# A helical minibinder against an ABC transporter ATP-binding protein

The starting design was a 64-residue minibinder, two helices joined by a loop, lying against a mostly helical patch of an ABC transporter ATP-binding protein from Actinomycetes.

Target sequence: MSAPRLAVDEVTLAFSGLLALDKVAFTVEPGSIHAVIGPNGAGKSSLLNVLCGIYPVTGGRILVDEQEVTRLRPDRVAALGVGRTFQNIVVSPRESVLDNLMVGRHGLTRAGLVSTALWLGRREQRRHEARVREIAEFVGLSDKLDSTAGRLPFGDLKRLEFARALCLEPRLLILDEPVAGLNATESWELGQLVLAARASLDLTVVFVEHDMGVVMSIADRITVLDFGRVVAEGTPAEVRSDPTVVSAYLGAPDEPDPDESDPDEPDPDDSLTAETEPRAERTSP

Starting binder: DEEFIELLKLHSEFIELLSRMLSKILAKGKLSKRDFYRAKKIIEIINQLTQAMIVIIEHMERQQ

Folding the sequences together gives this model.
Amino acid sequence: MSAPRLAVDEVTLAFSGLLALDKVAFTVEPGSIHAVIGPNGAGKSSLLNVLCGIYPVTGGRILVDEQEVTRLRPDRVAALGVGRTFQNIVVSPRESVLDNLMVGRHGLTRAGLVSTALWLGRREQRRHEARVREIAEFVGLSDKLDSTAGRLPFGDLKRLEFARALCLEPRLLILDEPVAGLNATESWELGQLVLAARASLDLTVVFVEHDMGVVMSIADRITVLDFGRVVAEGTPAEVRSDPTVVSAYLGAPDEPDPDESDPDEPDPDDSLTAETEPRAERTSP
Amino acid sequence: DEEFIELLKLHSEFIELLSRMLSKILAKGKLSKRDFYRAKKIIEIINQLTQAMIVIIEHMERQQ
């Protein structure tokens, strides 16, 4: 199956008096790599959970190609070829790398199937194991398949998470901060794996990141979230040349600065011409 | 290799914009809590971009 189009059509998510997403709208073209960026608390994790069927939306629609997935449960979303990294699922640190990858072949993780009791016929197991070895080679983990996953260097653990998502044979791949905690070289290398996977496996990719080096290096388009809303979108070239888009990404501290509380009180001696200068440029030039 | 040079140019242009934004904040002379937050975020992004550029250059050198 070919790389799908993703349409997010005015998606709203509200719970317990919190509006986590407020009419979020964007599209992702088939085979493109789409970044979602924004300050902490902007709704990035909520968006990924909605796309995967983990959180039910309060309003709006989500389409994969022409199929509405808006209210499907996670196992049904995954059955349509939507795969994600399993950062909310503890890697089984006492099991081998191979065993952790095989979970992706025998069905879903916590979204669909119990991971510990899968039964396989010998022919089917050999077929899945052969594919897992191909994916392990692709991400550079072939020599570590028999290693205990909990003993992997952190960079290899991030590659394992990526490889496990690929083992689902996805059409649409969702990555949650895939390079978080990596150094610049490791981040570059994983970014290149994402590009290579998109090209060789014909994937549509959506990812959330804080590392602008990776975003600017691999994304085809960027959506900027703030306070659960889309505040900007464009190509990396458009984002990097627009100070208003950059200012939207920078956001604000979690708590208001008391020193910025502001009745504008003009200079009394200049009341006819008394305009206080604008406070420090909250938007840059 | 034209692809990597173009990527380096794009990073450099972004750093230029960020540097101008930072200079404008610093020209205020007295920085609010919000100004400190924004300045730190700008510097963090510049650091990310420069580290990525080093890696790209090293990659290009290996291909010679």
């Amino acid at each position: 199956m070919s790389a799908p189009r993703l349409a997010v059509d005015e998606v709203t998510l509200a719970f317990s008096g919190l509006l986590a997403l407020d009419k979020v709208a964007f599209t992702v073209e088939p085979g493109s790599i789409h970044a979602v960026i924004g300050p902490n608390g902007a709704g990035k994790s909520s968006l990924l959970n909605v796309l995967c069927g983990i959180y039910p939306v309060t309003g709006g629609r989500i389409l994969v190609d022409e199929q509405e997935v808006t209210r499907l449960r996670p196992d049904r979303v995954a059955a349509l070829g939507v795969g994600r990294t399993f950062q909310n699922i503890v890697v089984s640190p006492r099991e081998s790398v191979l065993d952790n990858l095989m979970v992706g072949r025998h069905g879903l993780t916590r979204a669909g199937l119990v991971s510990t009791a899968l039964w396989l016929g010998r022919r089917e197991q050999r077929r899945h194991e052969a594919r897992v070895r191909e994916i392990a080679e692709f991400v550079g983990l072939s020599d570590k398949l028999d290693s205990t996953a909990g003993r992997l260097p952190f960079g290899d653990l991030k590659r394992l998470e990526f490889a496990r998502a690929l083992c689902l044979e996805p059409r649409l791949l969702i990555l949650d901060e895939p390079v978080a905690g990596l150094n610049a070289t490791e981040s570059w290398e994983l970014g290149q794996l994402v590009l290579a996977a998109r090209a060789s496996l014909d994937l549509t990719v959506v990812f959330v990141e804080h590392d602008m080096g990776v975003v600017m290096s691999i994304a085809d388009r960027i959506t900027v979230l703030d306070f659960g809303r889309v505040v900007a979108e464009g190509t990396p070239a458009e984002v990097r040349s627009d100070p208003t888009v950059v200012s939207a990404y920078l956001g604000a501290p979690d708590e208001p600065d008391p020193d910025e509380s502001d009745p504008d009180e003009p200079d009394p001696d200049d009341s006819l011409t008394a305009e206080t200068e604008p406070r420090a440029e909250r938007t840059s030039p | 290799d034209e692809e990597f040079i173009e990527l380096l140019k794009l990073h450099s242009e972004f750093i230029e914009l960020l540097s101008r934004m930072l200079s404008k904040i610093l020209a205020k002379g007295k920085l609010s809590k919000r100004d400190f937050y924004r300045a730190k975020k700008i510097i963090e992004i510049i650091n990310q971009l420069t580290q990525a550029m080093i890696v790209i250059i090293e990659h290009m050198e290996r291909q010679q």

On the binder's first helix, Phe14 packed against the target's Met212, Met216, Arg240 and Val246, and Glu13 formed a salt bridge with Arg240. On the second, Ile45 met the target's Met212 and Tyr249, Gln48 hydrogen-bonded to the backbone of His210 and Met212, and Val55, Ile56 and His59 gathered around Trp188.

All structures and binding changes here were computed, not measured in the lab. Each mutant was built from, and compared with, the best design so far, called the working design.

## L18N and K33S

Binder Leu18 grazed the target's Val246, while Lys33 lay against Asp257 and made a backbone hydrogen bond to it. With L18N and K33S in place, predicted binding was weaker than for the starting design, which was kept.

Asn18 packed on Val246, but Ser33 had no lasting contact, and binder Arg38 lost its hydrogen bond to the target's Ser247. These losses may explain the decline, though either replacement could be responsible.

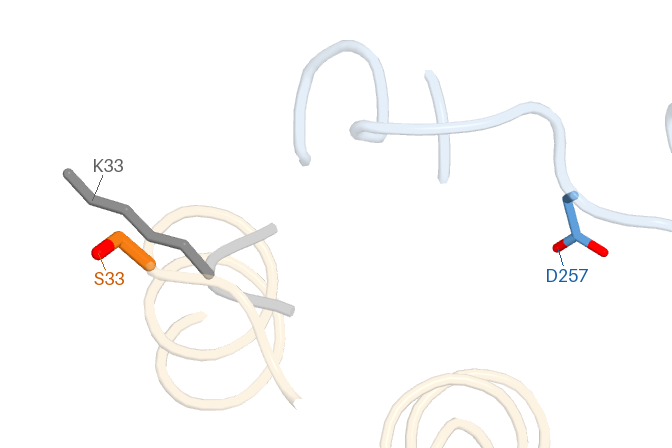
K33S near target Asp257, with the old side chain in gray, the new one in orange and target residues in blue. Each close-up shows one of several predicted models, with close polar atoms joined by dashes; the discussion ignores those that don't recur across predictions.

## K24R and I56Y

Binder Lys24 had no consistent partner, and Ile56 rested on the target's Trp188. Predicted binding fell sharply with K24R and I56Y, and both were discarded.

The mutant could not be placed reliably on the target. Tyrosine may have been too bulky beside Trp188, but that remains a guess.

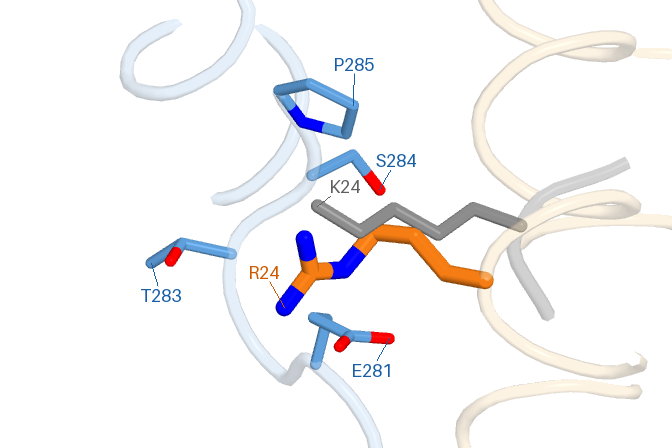
K24R, laid onto the earlier design's pose, with target Glu281, Thr283, Ser284 and Pro285.

## L7Q

Binder Leu7 packed against the target's Ser217. Should L7Q be adopted, the prediction ran, the target would be held more tightly, so this mutant became the working design.

Gln7 only brushed Trp188 and Ser217, but the pose shifted and binder Arg34 gained a salt bridge to the target's Glu260. A polar side chain may suit this spot beside a serine better than leucine, although the local contacts alone did not explain the gain.

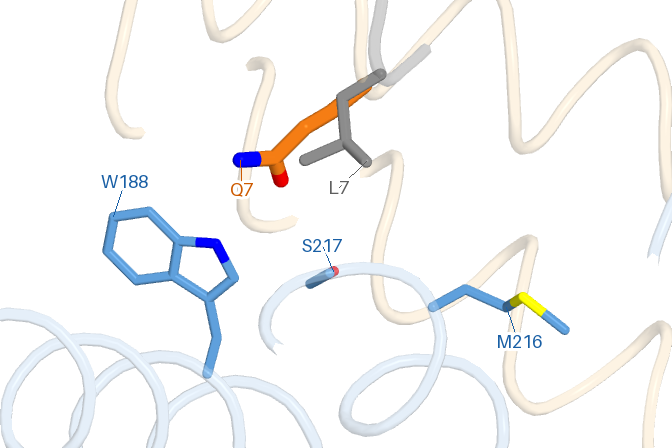
L7Q with target Trp188, Met216 and Ser217.

## V55E

Binder Val55 nestled against the target's Ala184, Thr185 and Trp188. Once V55E was made, the modelled interaction was severely undermined, and the replacement was dropped.

Glu55 kept those neighbours and added hydrogen bonds to Thr185 and its backbone, while the pose moved and the Arg34 salt bridge disappeared. Pressing a charge against a largely nonpolar patch strips away its water, a cost the new bonds probably could not repay.

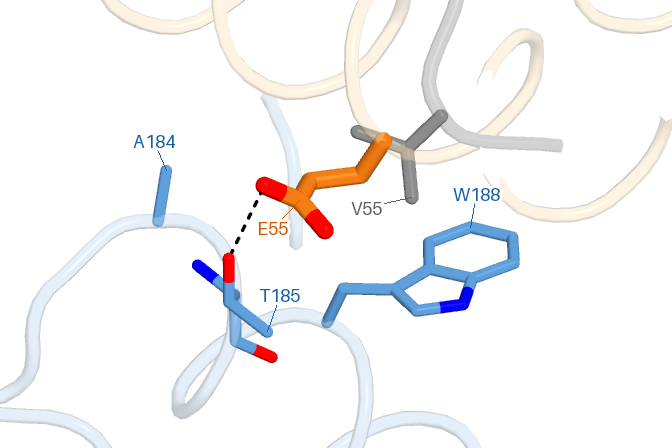
V55E with target Ala184, Thr185 and Trp188.

## H11F and A52H

Binder His11 packed on the target's Met216 and hydrogen-bonded to Ser217, while Ala52 scarcely reached Gly213. Swapping in H11F and A52H gave a stronger predicted binder, and both entered the working design.

Phe11 gave up the hydrogen bond and lay on Gly213 and Met216, a nonpolar surface suited to its ring. His52 reached the target's Ser187, Trp188, Asp211, Gly213 and Val214, hydrogen-bonding to Asp211. It apparently filled space that alanine had left empty, but the credit cannot be divided between the replacements.

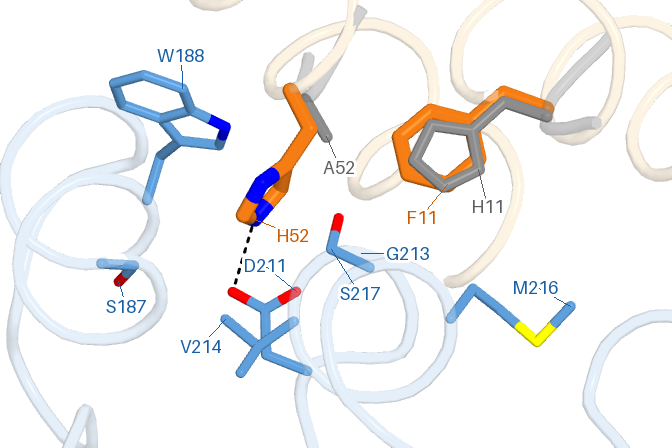
A52H and H11F with target Ser187, Trp188, Asp211, Gly213, Val214, Met216 and Ser217.

## F14L and L49K

Binder Phe14 sat among the target's Met212, Met216, Arg240 and Val246, and Leu49 lightly touched Met212 and Gly213. With F14L and L49K in place, predicted binding was far weaker, and neither was retained.

No trustworthy pose emerged. Shrinking a central aromatic residue could leave a cavity, and lysine would bring charge to a nonpolar surface. Either might have caused the loss.

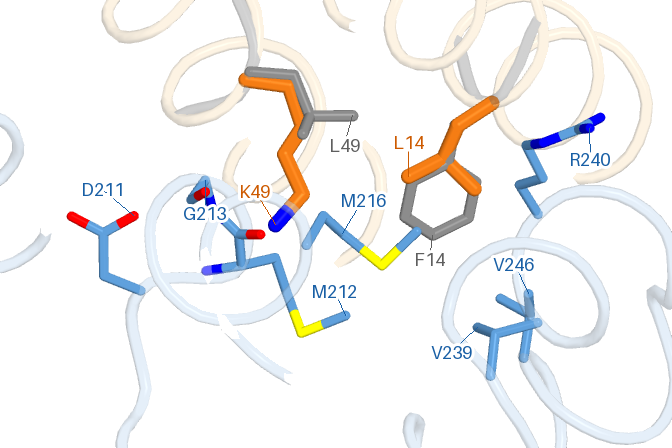
F14L and L49K, laid onto the earlier design's pose, near target Met212, Gly213, Met216, Arg240 and Val246.

## E13D and H52M

Binder Glu13 formed a salt bridge with the target's Arg240, and His52 filled the space between Trp188 and Asp211. Predicted binding stayed roughly level with E13D and H52M, so the working design stood.

The shorter Asp13 still made the salt bridge. Met52 kept most of histidine's packing but lost Asp211, and binder Gln48 lost its bond to the target's His210 backbone. Filling the space at position 52 may matter more than hydrogen bonding there.

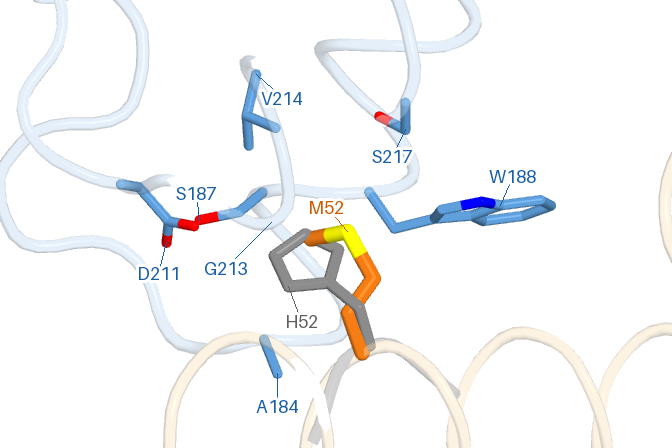
H52M with target Ser187, Trp188, Asp211, Gly213 and Val214.

## Q7N and H52M

Binder Gln7 now rested on the target's Ser217, and His52 was hydrogen-bonded to Asp211. Were Q7N and H52M adopted, the target was expected to be held about equally tightly; neither was taken forward.

Asn7 only skimmed Ser217, and Met52 again packed on Ser187, Trp188, Gly213 and Val214. This supported methionine as a stand-in for histidine and suggested that position 7 needed little direct contact.

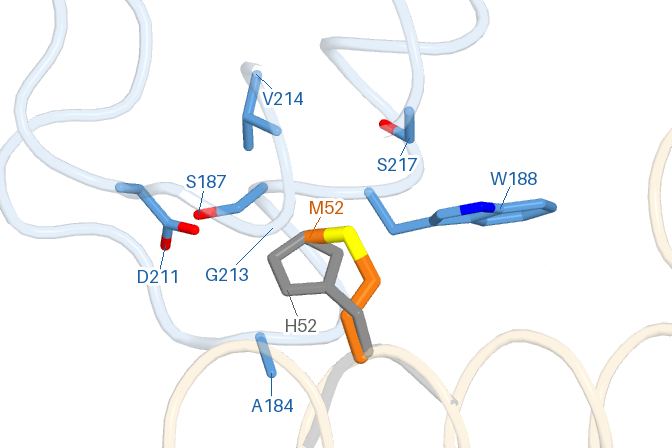
H52M, here in the mutant carrying Q7N, with target Ser187, Trp188, Asp211, Gly213 and Val214.

## K28R and F36W

Neither Lys28 nor Phe36 of the binder touched the target consistently. Once K28R and F36W were made, the computed interaction was essentially preserved, and the working design was left alone.

Arg28 grazed the target's Leu272, and Trp36 found no regular partner. Both were conservative replacements outside the main interface, which probably explains their small effect.

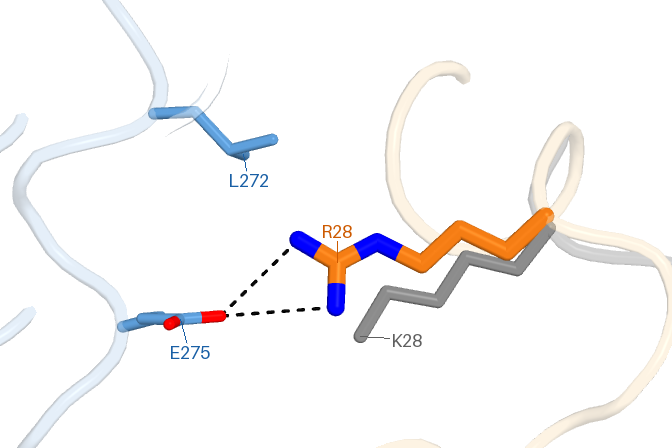
K28R with target Leu272 and Glu275, the old binder laid onto the new pose.

## K30Q and R34K

Lys30, in the binder's loop, made no stable contact, and Arg34 by now packed on the target's Pro253. Swapping in K30Q and R34K left an about equally good predicted binder, and they were set aside.

Gln30 remained free, and Lys34 just reached Pro253. Close packing on that proline seemed to contribute little.

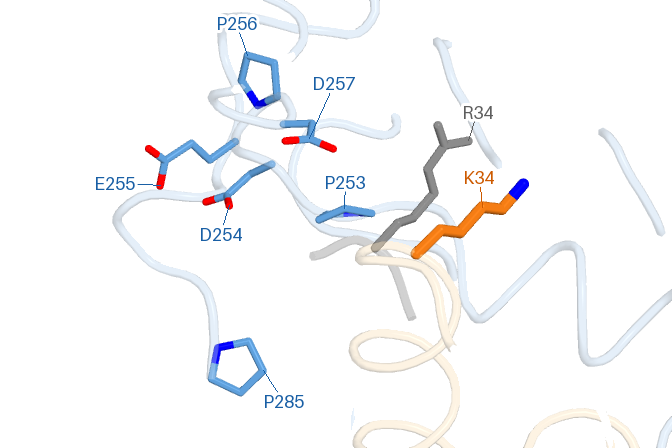
R34K with the target stretch from Pro253 to Asp257.

## R34Q

This replacement removed the charge from binder Arg34, the neighbour of the target's Pro253. With R34Q in place, predicted binding was about the same as for the working design, which was kept.

Gln34 made only glancing contacts with the target's Gly251, Ala252 and Glu260. A positive charge seemed unnecessary here, a reason not to make much of the salt bridge seen after L7Q.

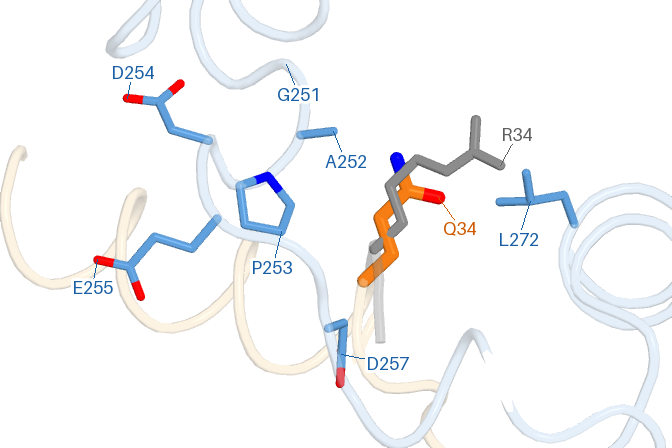
R34Q with target Gly251, Ala252, Pro253 and nearby residues.

## K28R and V55S

Binder Lys28 had no fixed partner, whereas Val55 packed on the target's Ala184, Thr185 and Trp188. Predicted binding went down with K28R and V55S, and the pair was rejected.

Arg28 brushed the target's Pro263, Asp264 and Glu265. Ser55 hydrogen-bonded to Thr185 but lost Ala184 and Trp188. Since K28R had been tolerated earlier, the lost nonpolar packing at position 55 was the likelier cause.

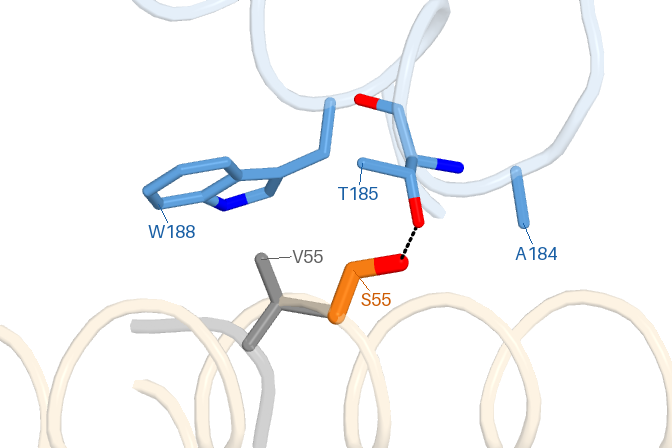
V55S with target Ala184, Thr185 and Trp188.

## H52Y and V55Q

Binder His52 and Val55 both touched the target's Trp188, with His52 also bonded to Asp211. Should H52Y and V55Q be adopted, the target was predicted to be held far more weakly, so both were abandoned.

Tyr52 lost Asp211, reached Ser217 and bonded to the Ser187 backbone, while binder Gln48 lost its bond to His210. Gln55 kept valine's neighbours and hydrogen-bonded to Thr185. The result fitted a dislike of polar groups at position 55, though tyrosine's bulk may also have contributed.

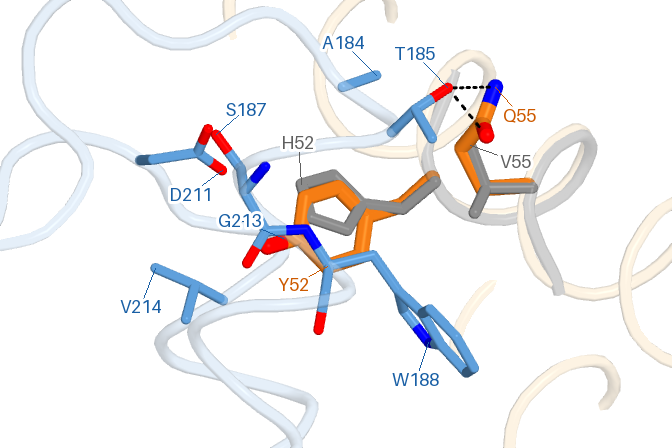
H52Y and V55Q with target Ala184, Thr185, Ser187, Trp188 and Asp211.

## I42V and H52W

Binder Ile42 lay on the target's Leu250, and His52 sat between Trp188 and Asp211. Once I42V and H52W were made, the modelled interaction was weakened, and neither was carried forward.

Val42 still touched Leu250, and Trp52 kept a hydrogen bond to Asp211. However, binder Gln48 lost His210 and Asp211, and Ile56 lost Trp188. The large ring may have crowded its neighbours away from the target, although a cost from the smaller valine cannot be excluded.

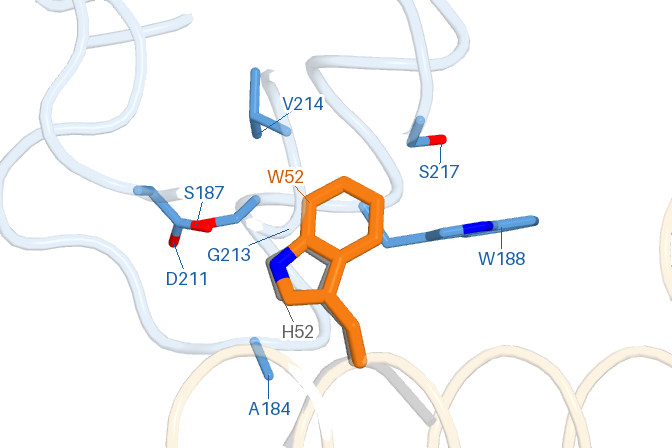
H52W with target Ser187, Trp188, Asp211, Gly213, Val214 and Ser217.

## L10Q and V55I

Binder Leu10 leaned on the target's Arg240, and Val55 on Ala184, Thr185 and Trp188. Swapping in L10Q and V55I left predicted binding about equal, and the working design stayed as it was.

Both new residues kept the same partners, and binder Gln51 picked up Ala184. Isoleucine, branched and nonpolar like valine, probably preserved what glutamate, serine and glutamine had disturbed.

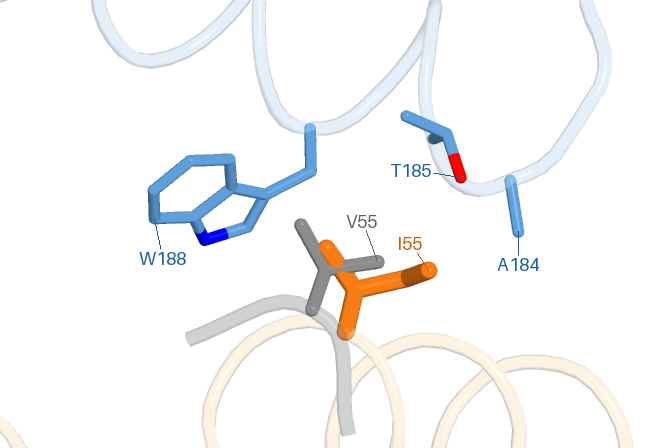
V55I with target Ala184, Thr185 and Trp188.

## L10E and A39V

Binder Leu10 packed against the target's Arg240, while Ala39 had no sustained contact. With L10E and A39V in place, predicted binding was stronger, and both joined the working design.

Glu10 kept the packing and added a salt bridge to Arg240, alongside the one from binder Glu13. Val39 stayed off the interface. The charge pairing was the likely source of the gain, especially as neutral glutamine had brought none, though L10E was never tested alone.

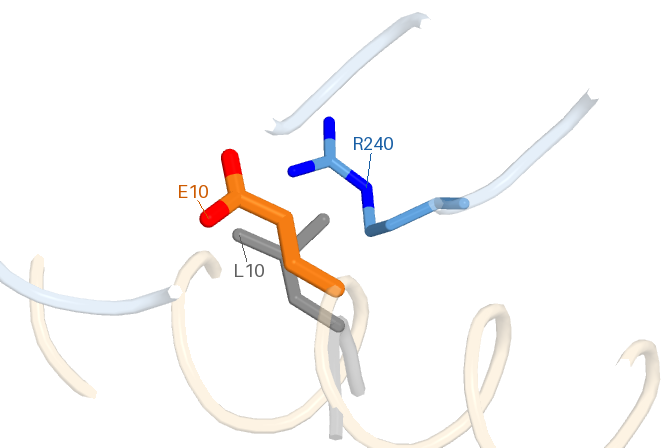
L10E with target Arg240.

## Y37R

Binder Tyr37 by now only grazed the target's Pro39 and Leu250. Predicted binding held about steady with Y37R, which was not adopted.

Arg37 brushed the target's Pro258. The pose shifted, bringing binder Arg34 onto Glu255 and letting Lys41 hydrogen-bond to Tyr249. These contacts seemingly rearranged the edge of the interface without improving it.

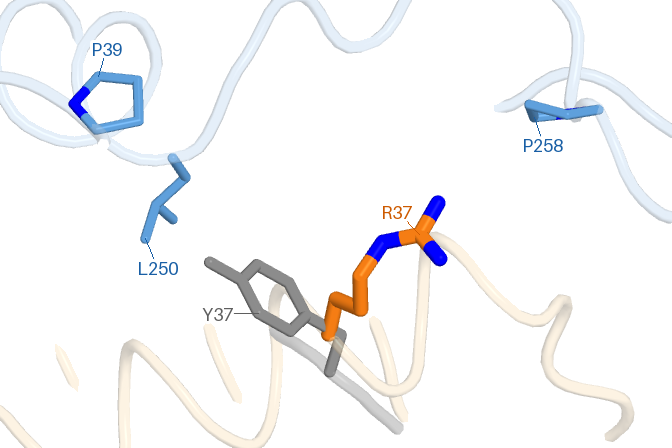
Y37R with target Pro39, Leu250 and Pro258.

## What the predictions favor

The best design carried L7Q, L10E, H11F, A39V and A52H. Its predicted binding was far better than the starting design's, and its interface was modelled with confidence.

Final binder: DEEFIEQLKEFSEFIELLSRMLSKILAKGKLSKRDFYRVKKIIEIINQLTQHMIVIIEHMERQQ

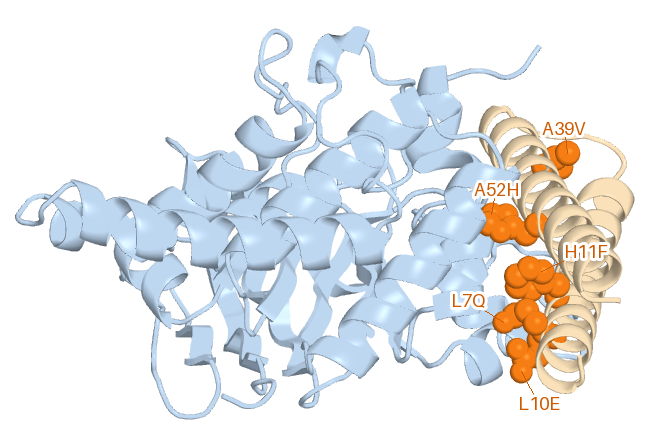
The whole final complex, with the target in pale blue, the binder in pale orange and side chains that differ from the start as orange spheres.

On the binder's first helix, the predictions favored aromatic residues at positions 11 and 14 over the target's Met216, acidic residues at 10 and 13 beside Arg240, and a polar amide at 7 near Ser217. Several of these preferences rested on paired replacements.

On the second helix, they favored a medium-sized histidine or methionine at 52 and a branched nonpolar valine or isoleucine at 55, both against the target's Trp188. Binder Ile42, Ile45, Gln48, Ile56 and His59 completed that face, while positions 28, 30, 34, 36 and 37 tolerated change without offering gains.

The predictions argued against polar or charged residues at 55, even ones that formed new hydrogen bonds. Less certainly, they argued against large rings at 52 or 56, a smaller residue at 14 and a positive charge at 49.